# Nanobody mutants against a Parcubacteria S4 domain protein

The target was an RNA-binding S4 domain-containing protein from the Parcubacteria group.

Target sequence: MDNVIFPMRINKYLAQKFNSTRRSVDEFIKKKQVFINNKLAVLGDKVQATDVVEFRYRGKLPPPSSKYRS

Starting nanobody, numbered sequentially along the chain: QVQLVESGGGLVQAGDSLRLSCAASGRTDYIAAVAWFRQAPGKEREFVAAIITSFGFTYYADSVRGRFTISKDNAKNTVNLRMNSLKSEDTAIYYCAAPFIGRVQGITLAEYYDYWGQGTQVTVSS

Backbone model:
């Protein structure tokens, strides 16, 4: 297990996860496509280990799904 | 409402290259990510690679990093997996999958994915 220290800046978290740069991640945050715990992420936000981070295509949620719990 | 169909599998020799395609149809405008999984006989499905469709960010299992490349062809609405330097251990049925919700922390977990293709066989002989 890697030693990861939270809270962590969202751009660092995603850049490490996807082997990308913090600058590239910031561009997608600016495009309003990144959410933390159902709230739109902004530049400079931090994430905790237990936070849910989502990418939403064009900022949209899919229609409601009965399979969410499975 | 989303259908995924894999193609491009076959029998190849070790060291060969092969390209798999995942074609998506139906309500594809909400698909946030596409992943490839594989399942060898007698083993559990394992994660191979994923792409975040709107960003083009990619993530690879360590066993394939540097050899496999996942990409999206927006014109054909397909996600491709180019497999170079194939080894006998790459022999498996390859599945493409898409989640209903594009959550980052679950991208490598099969249970996170809601839509699955029927699979395409890749066999690598020595």
């Amino acid at each position: 297990m890697d030693n990861v220290i939270f809270p962590m800046r969202i751009n660092k978290y995603l850049a490490q996860k996807f082997n990308s740069t913090r600058r590239s991640v910031d561009e997608f945050i600016k495009k309003k496509q990144v959410f933390i715990n159902n709230k739109l992420a902004v530049l400079g936000d931090k994430v905790q280990a237990t936070d849910v981070v989502e990418f939403r295509y064009r900022g949209k949620l899919p229609p409601p799904s009965s399979k969410y719990r499975s | 409402q989303v259908q995924l169909v894999e193609s491009g599998g076959g029998l190849v020799q070790a060291g060969d290259s092969l390209r798999l395609s995942c074609a998506a149809s139906g309500r594809t405008d909400y698909i946030a990510a596409v992943a490839w999984f594989r399942q060898a006989p007698g083993k559990e499905r394992e994660f191979v690679a994923a792409i975040i469709t709107s960003f083009g960010f990619t993530y690879y299992a360590d066993s394939v990093r540097g050899r496999f490349t996942i990409s999206k062809d927006n014109a054909k609405n397909t996600v491709n997996l180019r497999m170079n330097s194939l080894k006998s251990e790459d022999t498996a049925i390859y599945y493409c999958a898409a989640p209903f919700i594009g959550r980052v922390q679950g991208i490598t977990l099969a249970e996170y994915y809601d839509y699955w293709g029927q699979g395409t066989q890749v066999t690598v002989s020595s």

Nothing was measured at the bench, and every structure and outcome here is a computed prediction.

## 1. F55Y, Y59G and G102K

Predicted binding after F55Y and Y59G in CDR2 and G102K in CDR3 deteriorated. The mutations added a hydroxyl, removed an aromatic ring and introduced a positive charge. Neither the mutant nor the starting design could be placed reliably on the target, so no contact explained the decline. The starting design stayed on as the current lead.

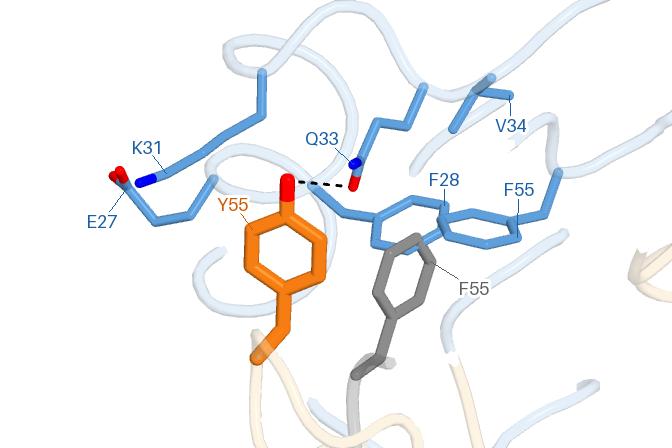
Binder F55Y near target E27, F28 and K31, with the old side chain gray, the new one orange and target residues blue. Throughout, dashed lines are the polar contacts of just the one model drawn; the text follows the consensus of the predictions, so the two can differ.

## 2. F100W

F100W, in CDR3, likely left complex formation unaffected. The position remained aromatic, with a larger ring system, and the binding mode was as uncertain as before. The mutation was not kept.

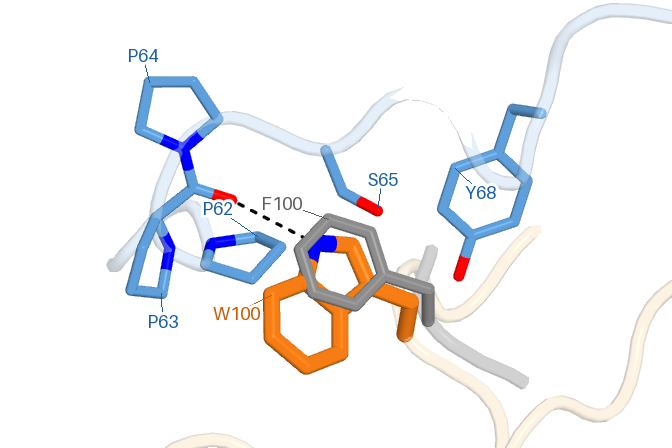
Binder F100W with target P62, P63, P64, S65 and Y68.

## 3. F57Q, R103F and Q105H

Per the model, binding after F57Q in CDR2 and R103F and Q105H in CDR3 moved downward from the current lead. One ring gave way to a polar amide, while two flexible polar side chains became rings. With no dependable pose, the cause could not be traced, and all three were dropped.

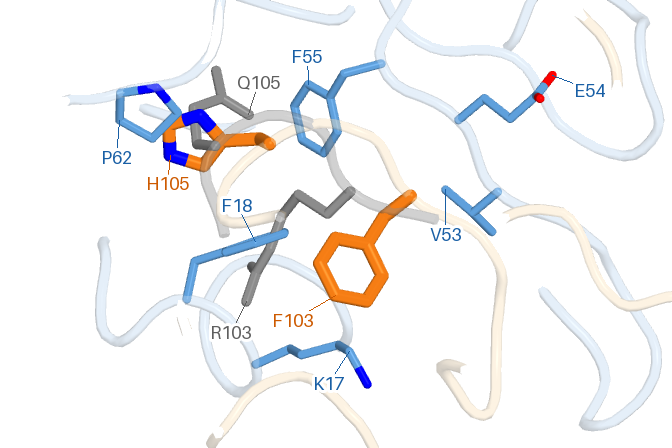
Binder Q105H and R103F near target K17, F18, V53, E54 and F55, with the old binder laid onto the new pose.

## 4. Q105F

The thing to know about Q105F was that it weakened the predicted interaction with the target. This CDR3 mutation exchanged an amide capable of hydrogen bonding for a nonpolar ring. The pose remained unresolved, so any role for the amide was conjecture at this stage. Glutamine stayed.

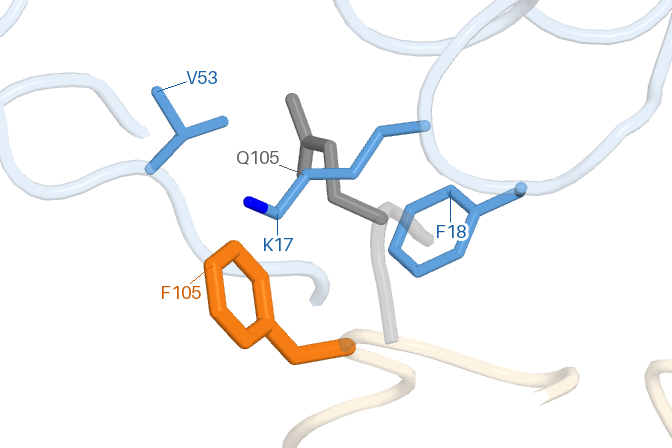
Binder Q105F near target K17, F18 and V53, with the old binder laid onto the new pose.

## 5. S54A, F55Q and V104P

Per the model, S54A and F55Q in CDR2, with V104P in CDR3, probably impaired recognition of the target. The mutant gave up a hydroxyl, an aromatic ring and, through proline, a backbone NH. Any of these could have mattered, but no settled complex showed which. The current lead was unchanged.

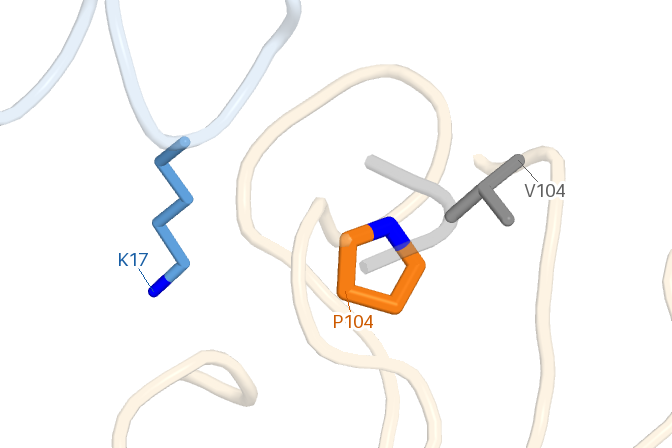
Binder V104P near target K17, with the old binder laid onto the new pose.

## 6. F100H and G102L

The F100H/G102L mutant's predicted engagement with the target intensified, and a well-defined pose emerged. In CDR3, binder H100 lay against target P62 and S65 and hydrogen bonded to the backbone of target P63. Binder L102 rested on target F55 and formed a main-chain hydrogen bond with it.

Leucine offers nonpolar surface that glycine lacks and restricts the backbone, which may have helped CDR3 align with the target strand. The two mutations were not separated, so they shared the credit. This mutant became the current lead.

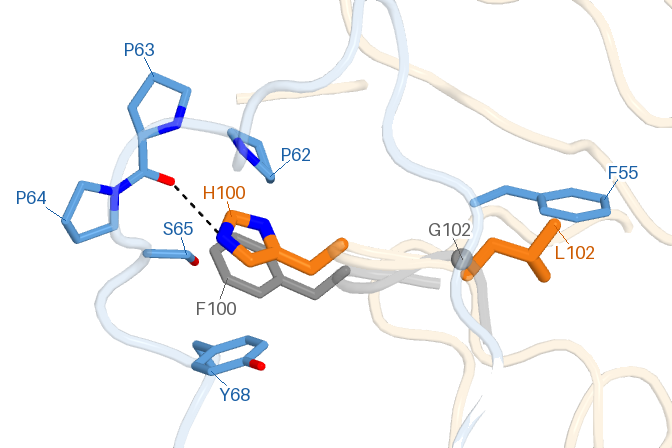
Binder F100H and G102L with target F55, P62, P63 and S65.

## 7. V104Y

Binding of the target after V104Y, in CDR3, was predicted to deteriorate. Binder V104 had nestled among target L14, K17, F18, V53 and F55, with its backbone hydrogen bonded to that of V53. With tyrosine, the model no longer settled on a pose. A large, rigid ring probably did not fit this enclosed site, and valine was retained.

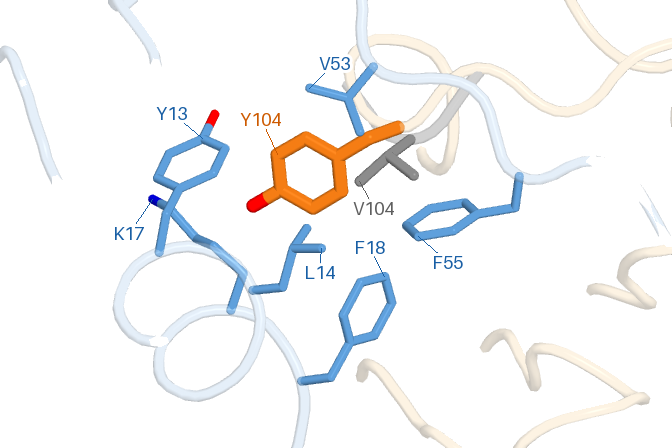
Binder V104Y with target L14, K17, F18, V53 and F55.

## 8. V104E

V104E likely had little net effect on complex formation. Binder E104 preserved the backbone bond to target V53 and contact with V53 and F55, but no longer touched L14 or F18. It gained a hydrogen bond to target Y13, plus a salt bridge and a backbone hydrogen bond to K17. Elsewhere, binder I101 reached target R56, while binder Y30 and H100 lost contacts around target P63 and S65.

Unlike tyrosine, flexible glutamate could apparently reach polar partners at the rim of the site, offsetting the lost packing. The current lead kept valine.

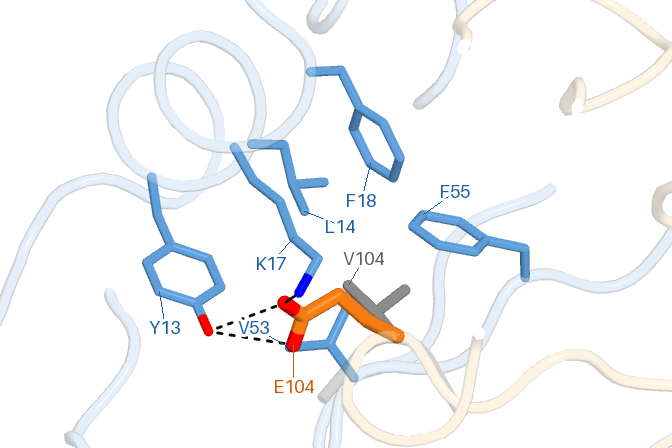
Binder V104E with target Y13, K17, V53 and F55.

## 9. F57T and Y59I

Per the model, binding after the CDR2 mutations F57T and Y59I moved neither up nor down. Binder F57 had covered target F18, S20, S24 and V25, whereas T57 touched only F18 and hydrogen bonded to its backbone. Binder Y59 had leaned on target K17 and F18, but I59 found no lasting partner.

The new hydrogen bond may have compensated, along with fresh contacts from binder F55 to target V25 and binder D114 to target Y68. Both rings seemed replaceable, although the mutant was not adopted.

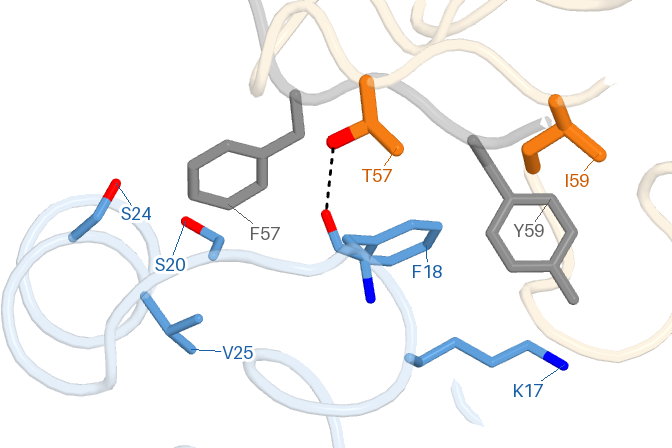
Binder F57T and Y59I with target K17, F18, S20, S24 and V25.

## 10. R103K

The thing to know about R103K was that it left the predicted interaction essentially alone. At this CDR3 position, lysine lay against target V52 as arginine had, and binder F57 slipped off target S20. Both side chains are long and positive, which fitted the similar result. Arginine remained in the current lead.

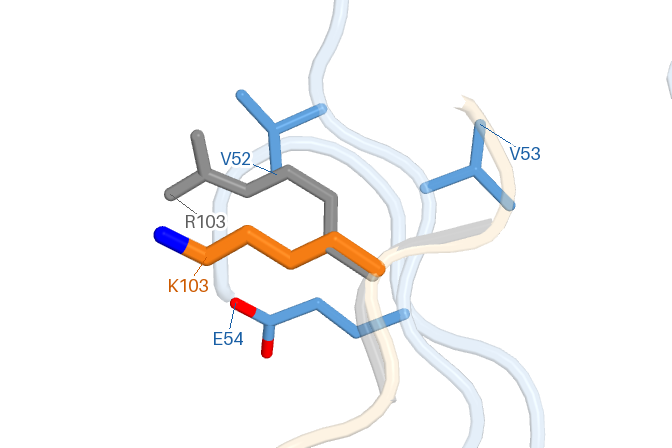
Binder R103K with target V52, V53 and E54.

## 11. R103H

Per the model, R103H probably enhanced recognition of the target by a wide margin. Binder H103 still rested on target V52, and the differences lay elsewhere. Binder I101 reached target R56, binder V104 exchanged target L14 for E54, and binder F55 met target S24. Binder H100 loosened its hold on target P63 and S65.

A compact, mostly uncharged ring may have let CDR3 sit better along the strand than arginine or lysine did, particularly on a target rich in basic residues. The contacts alone did not account for so large a gain. This mutant became the current lead.

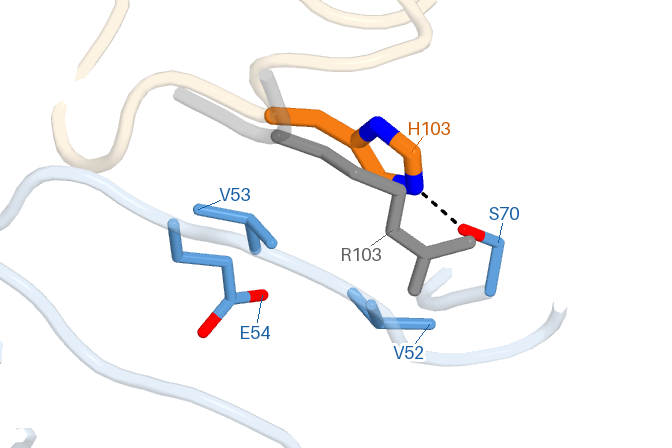
Binder R103H with target V52, V53 and E54.

## 12. T58L, P99D and Y112D

The T58L/P99D/Y112D mutant's predicted engagement with the target faded sharply. In CDR2, binder L58 only grazed target F18, as threonine had. In CDR3, neither P99 nor Y112 had held a stable target contact, whereas D99 formed a salt bridge with target K67 and D112 made a backbone hydrogen bond to it.

Meanwhile, binder S54 left target Y57, binder F55 left target S24, and binder V104 shifted from target E54 back to L14. The proline and tyrosine may have supported the loop's shape, though no single mutation could be blamed. A new salt bridge did not rescue the mutant, and it was discarded.

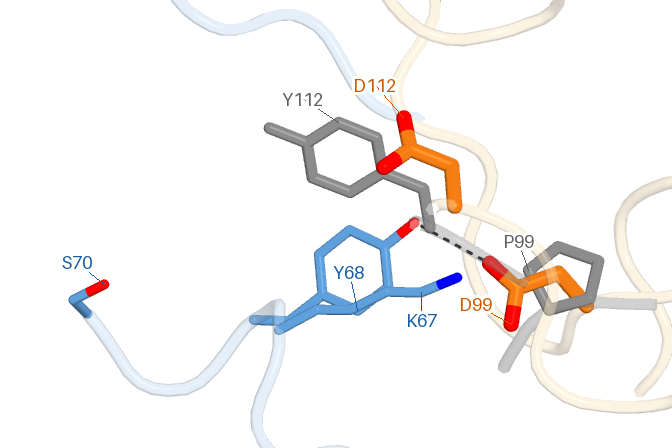
Binder Y112D and P99D with target K67, Y68 and S70.

## 13. R27D, A32L and S54R

Predicted binding after R27D and A32L in CDR1 and S54R in CDR2 deteriorated. Binder D27 lost arginine's faint contact with target P63, while L32 extended alanine's contact with target F55 to R56. Binder S54 had hydrogen bonded to target Q33 and touched Y57, but R54 lay on target F28 instead.

Binder I52 also came away from target F28 and F55, and binder F55 changed partners. The larger side chains at 32 and 54 may have displaced CDR2. None of the three was carried forward.

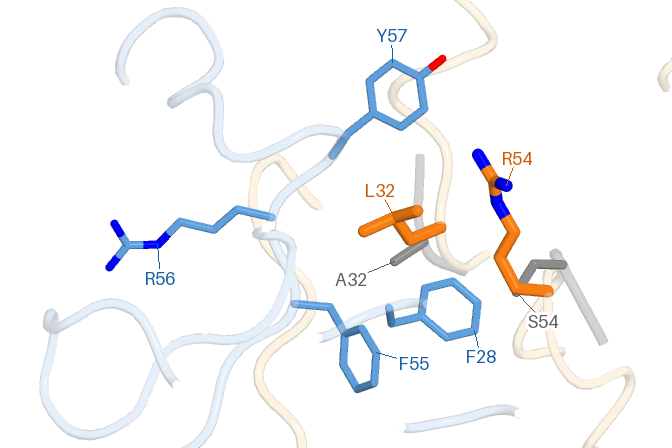
Binder S54R and A32L with target F28, F55, R56 and Y57, with the old binder laid onto the new pose.

## 14. A32S, H103R and Y112G

A32S in CDR1, with H103R and Y112G in CDR3, likely disfavored complex formation. Binder S32 kept target F55 and added Y57, R103 stayed on target V52, and G112, like tyrosine, had no persistent partner.

Binder Q105 gained a hydrogen bond to target Y13, but binder V104 moved from target E54 to L14 and binder F55 lost target S24. Those shifts undid part of the rearrangement seen with R103H, making arginine a plausible but unisolated cause. The current lead stood.

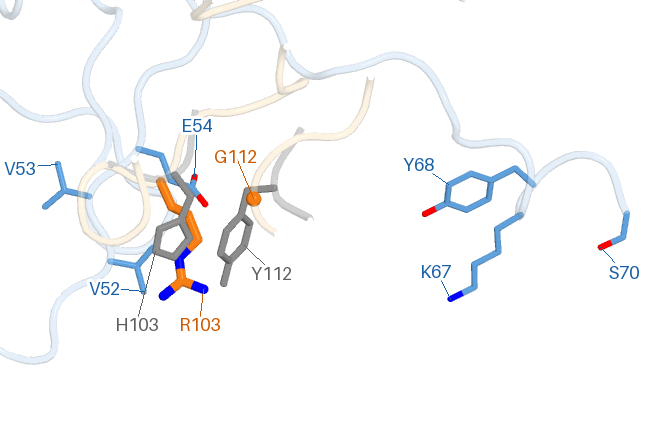
Binder H103R and Y112G with target V52, E54, K67 and Y68.

## 15. P99T and H103R

Per the model, binding after the CDR3 mutations P99T and H103R moved downward. Neither proline nor threonine at binder position 99 held the target, and R103 again touched target V52. Binder F55, V104 and Q105 shifted just as in the previous mutant, and binder Y30 lost target P63. The recurring pattern supported a preference for histidine at 103, although P99T could have contributed. Neither mutation was kept.

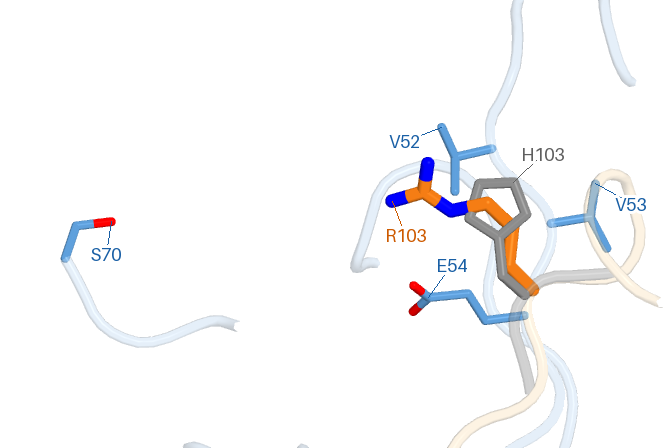
Binder H103R with target V52, V53 and E54.

## 16. H100V

The thing to know about H100V was that it left the predicted interaction about where it was. In the current lead, this CDR3 histidine only brushed target P63 and S65, and valine made no consistent contact. There was apparently little to lose, and histidine stayed.

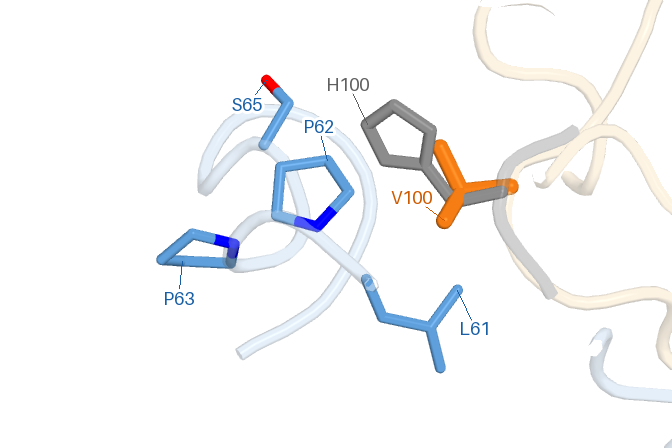
Binder H100V with target L61, P62, P63 and S65.

## 17. R27Y, H100V and Y113W

Per the model, R27Y in CDR1, with H100V and Y113W in CDR3, probably enhanced recognition of the target. Where arginine had skimmed target P63, binder Y27 lay on L61 and P62. Binder V100 now touched target P63 and formed a main-chain hydrogen bond with L61. W113, like the tyrosine before it, had no stable target contact.

Binder V2, in the framework, also reached target L61, and binder Y30 moved from target K60 and P63 to R58 and G59. An aromatic face suits leucine and proline, so the binder may have gathered this loop into a nonpolar cluster. H100V alone had been neutral, implying a need for one or both of its companions. All three entered the current lead.

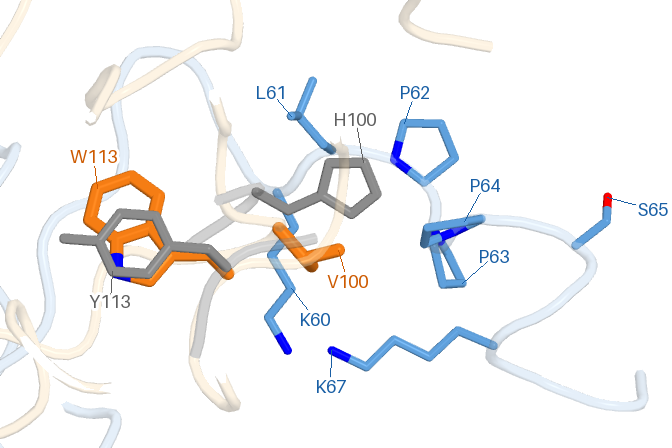
Binder H100V and Y113W with target L61, P62, P63 and P64.

## 18. Y27F and L102Y

The Y27F/L102Y mutant's predicted engagement with the target fell steeply, and its pose became uncertain. Binder Y27 in CDR1 had covered target L61 and P62, while L102 in CDR3 had supplied both packing and a backbone bond to target F55. Losing a hydroxyl at 27 was the milder chemical change, so crowding by tyrosine at 102 seemed the likelier cause, though it was not tested alone. Both were rejected.

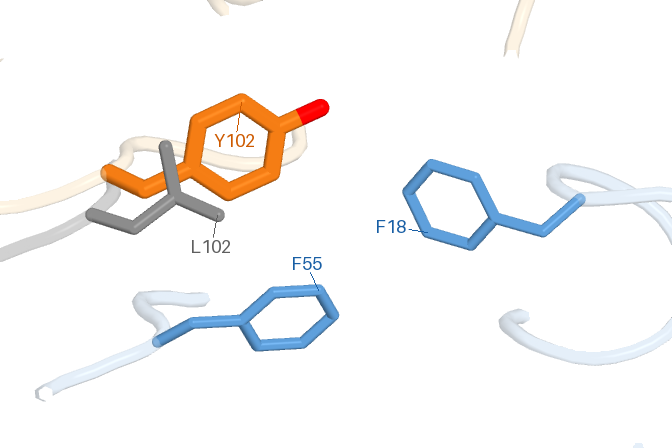
Binder L102Y with target F18 and F55.

## 19. Y27R and S54G

Predicted binding after Y27R in CDR1 and S54G in CDR2 deteriorated. Binder R27 did not maintain tyrosine's contacts with target L61 and P62. Binder G54 lacked serine's hydrogen bond to target Q33 and scarcely reached Y57. Binder V2 and Y30 also let go of target L61, consistent with Y27 organizing that cluster, although the lost hydroxyl at 54 may have mattered too. The current lead was retained.

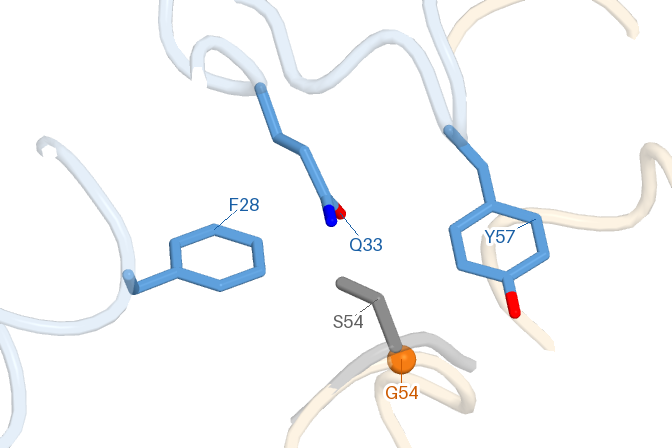
Binder S54G with target F28, Q33 and Y57.

## The best design

Mutant 17 was best overall, with a confidently modelled interface and far better predicted binding than the start. It carried R27Y, F100V, G102L, R103H and Y113W.

Final sequence: QVQLVESGGGLVQAGDSLRLSCAASGYTDYIAAVAWFRQAPGKEREFVAAIITSFGFTYYADSVRGRFTISKDNAKNTVNLRMNSLKSEDTAIYYCAAPVILHVQGITLAEYWDYWGQGTQVTVSS

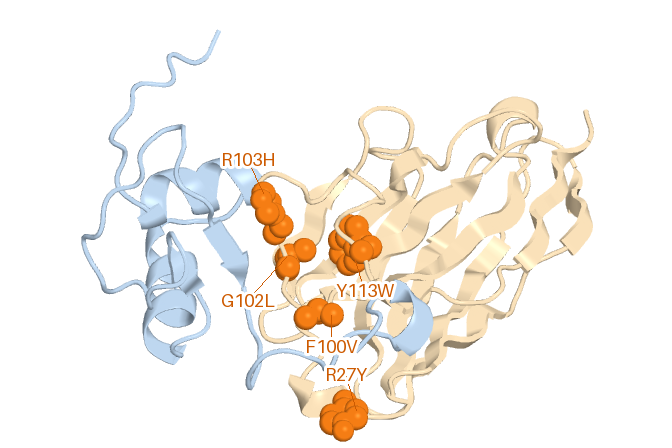
The final complex, with the target pale blue, the binder pale orange and side chains that differ from the start as orange spheres.

## What the target wants from a binder

The predictions favored a CDR3 running along target V52 to F55, with main-chain hydrogen bonds from binder L102 to target F55 and from V104 to V53. They favored leucine at 102 and, most clearly, histidine over arginine or lysine at 103. Position 104 accepted compact valine or flexible glutamate, and Q105 hydrogen bonded to the backbone of target D51 and V53.

Target L61 to P64 was best served by nonpolar and aromatic surface, supplied by binder V2, Y27, Y30, I31, V100 and Y115. Nearby, binder D29 paired with target R58. In CDR2, binder I52, F55 and F57 covered the helical face around target F18 and F28, and the small, polar S54 reached target Q33. The rings at 57 and 59 could be exchanged together at little predicted cost.

The predictions argued against tyrosine at binder position 104 and phenylalanine at 105. Combined mutants also cautioned against tyrosine at 102, replacing S54, charged residues in place of Y27, and trading P99 and Y112 for acidic residues near target K67.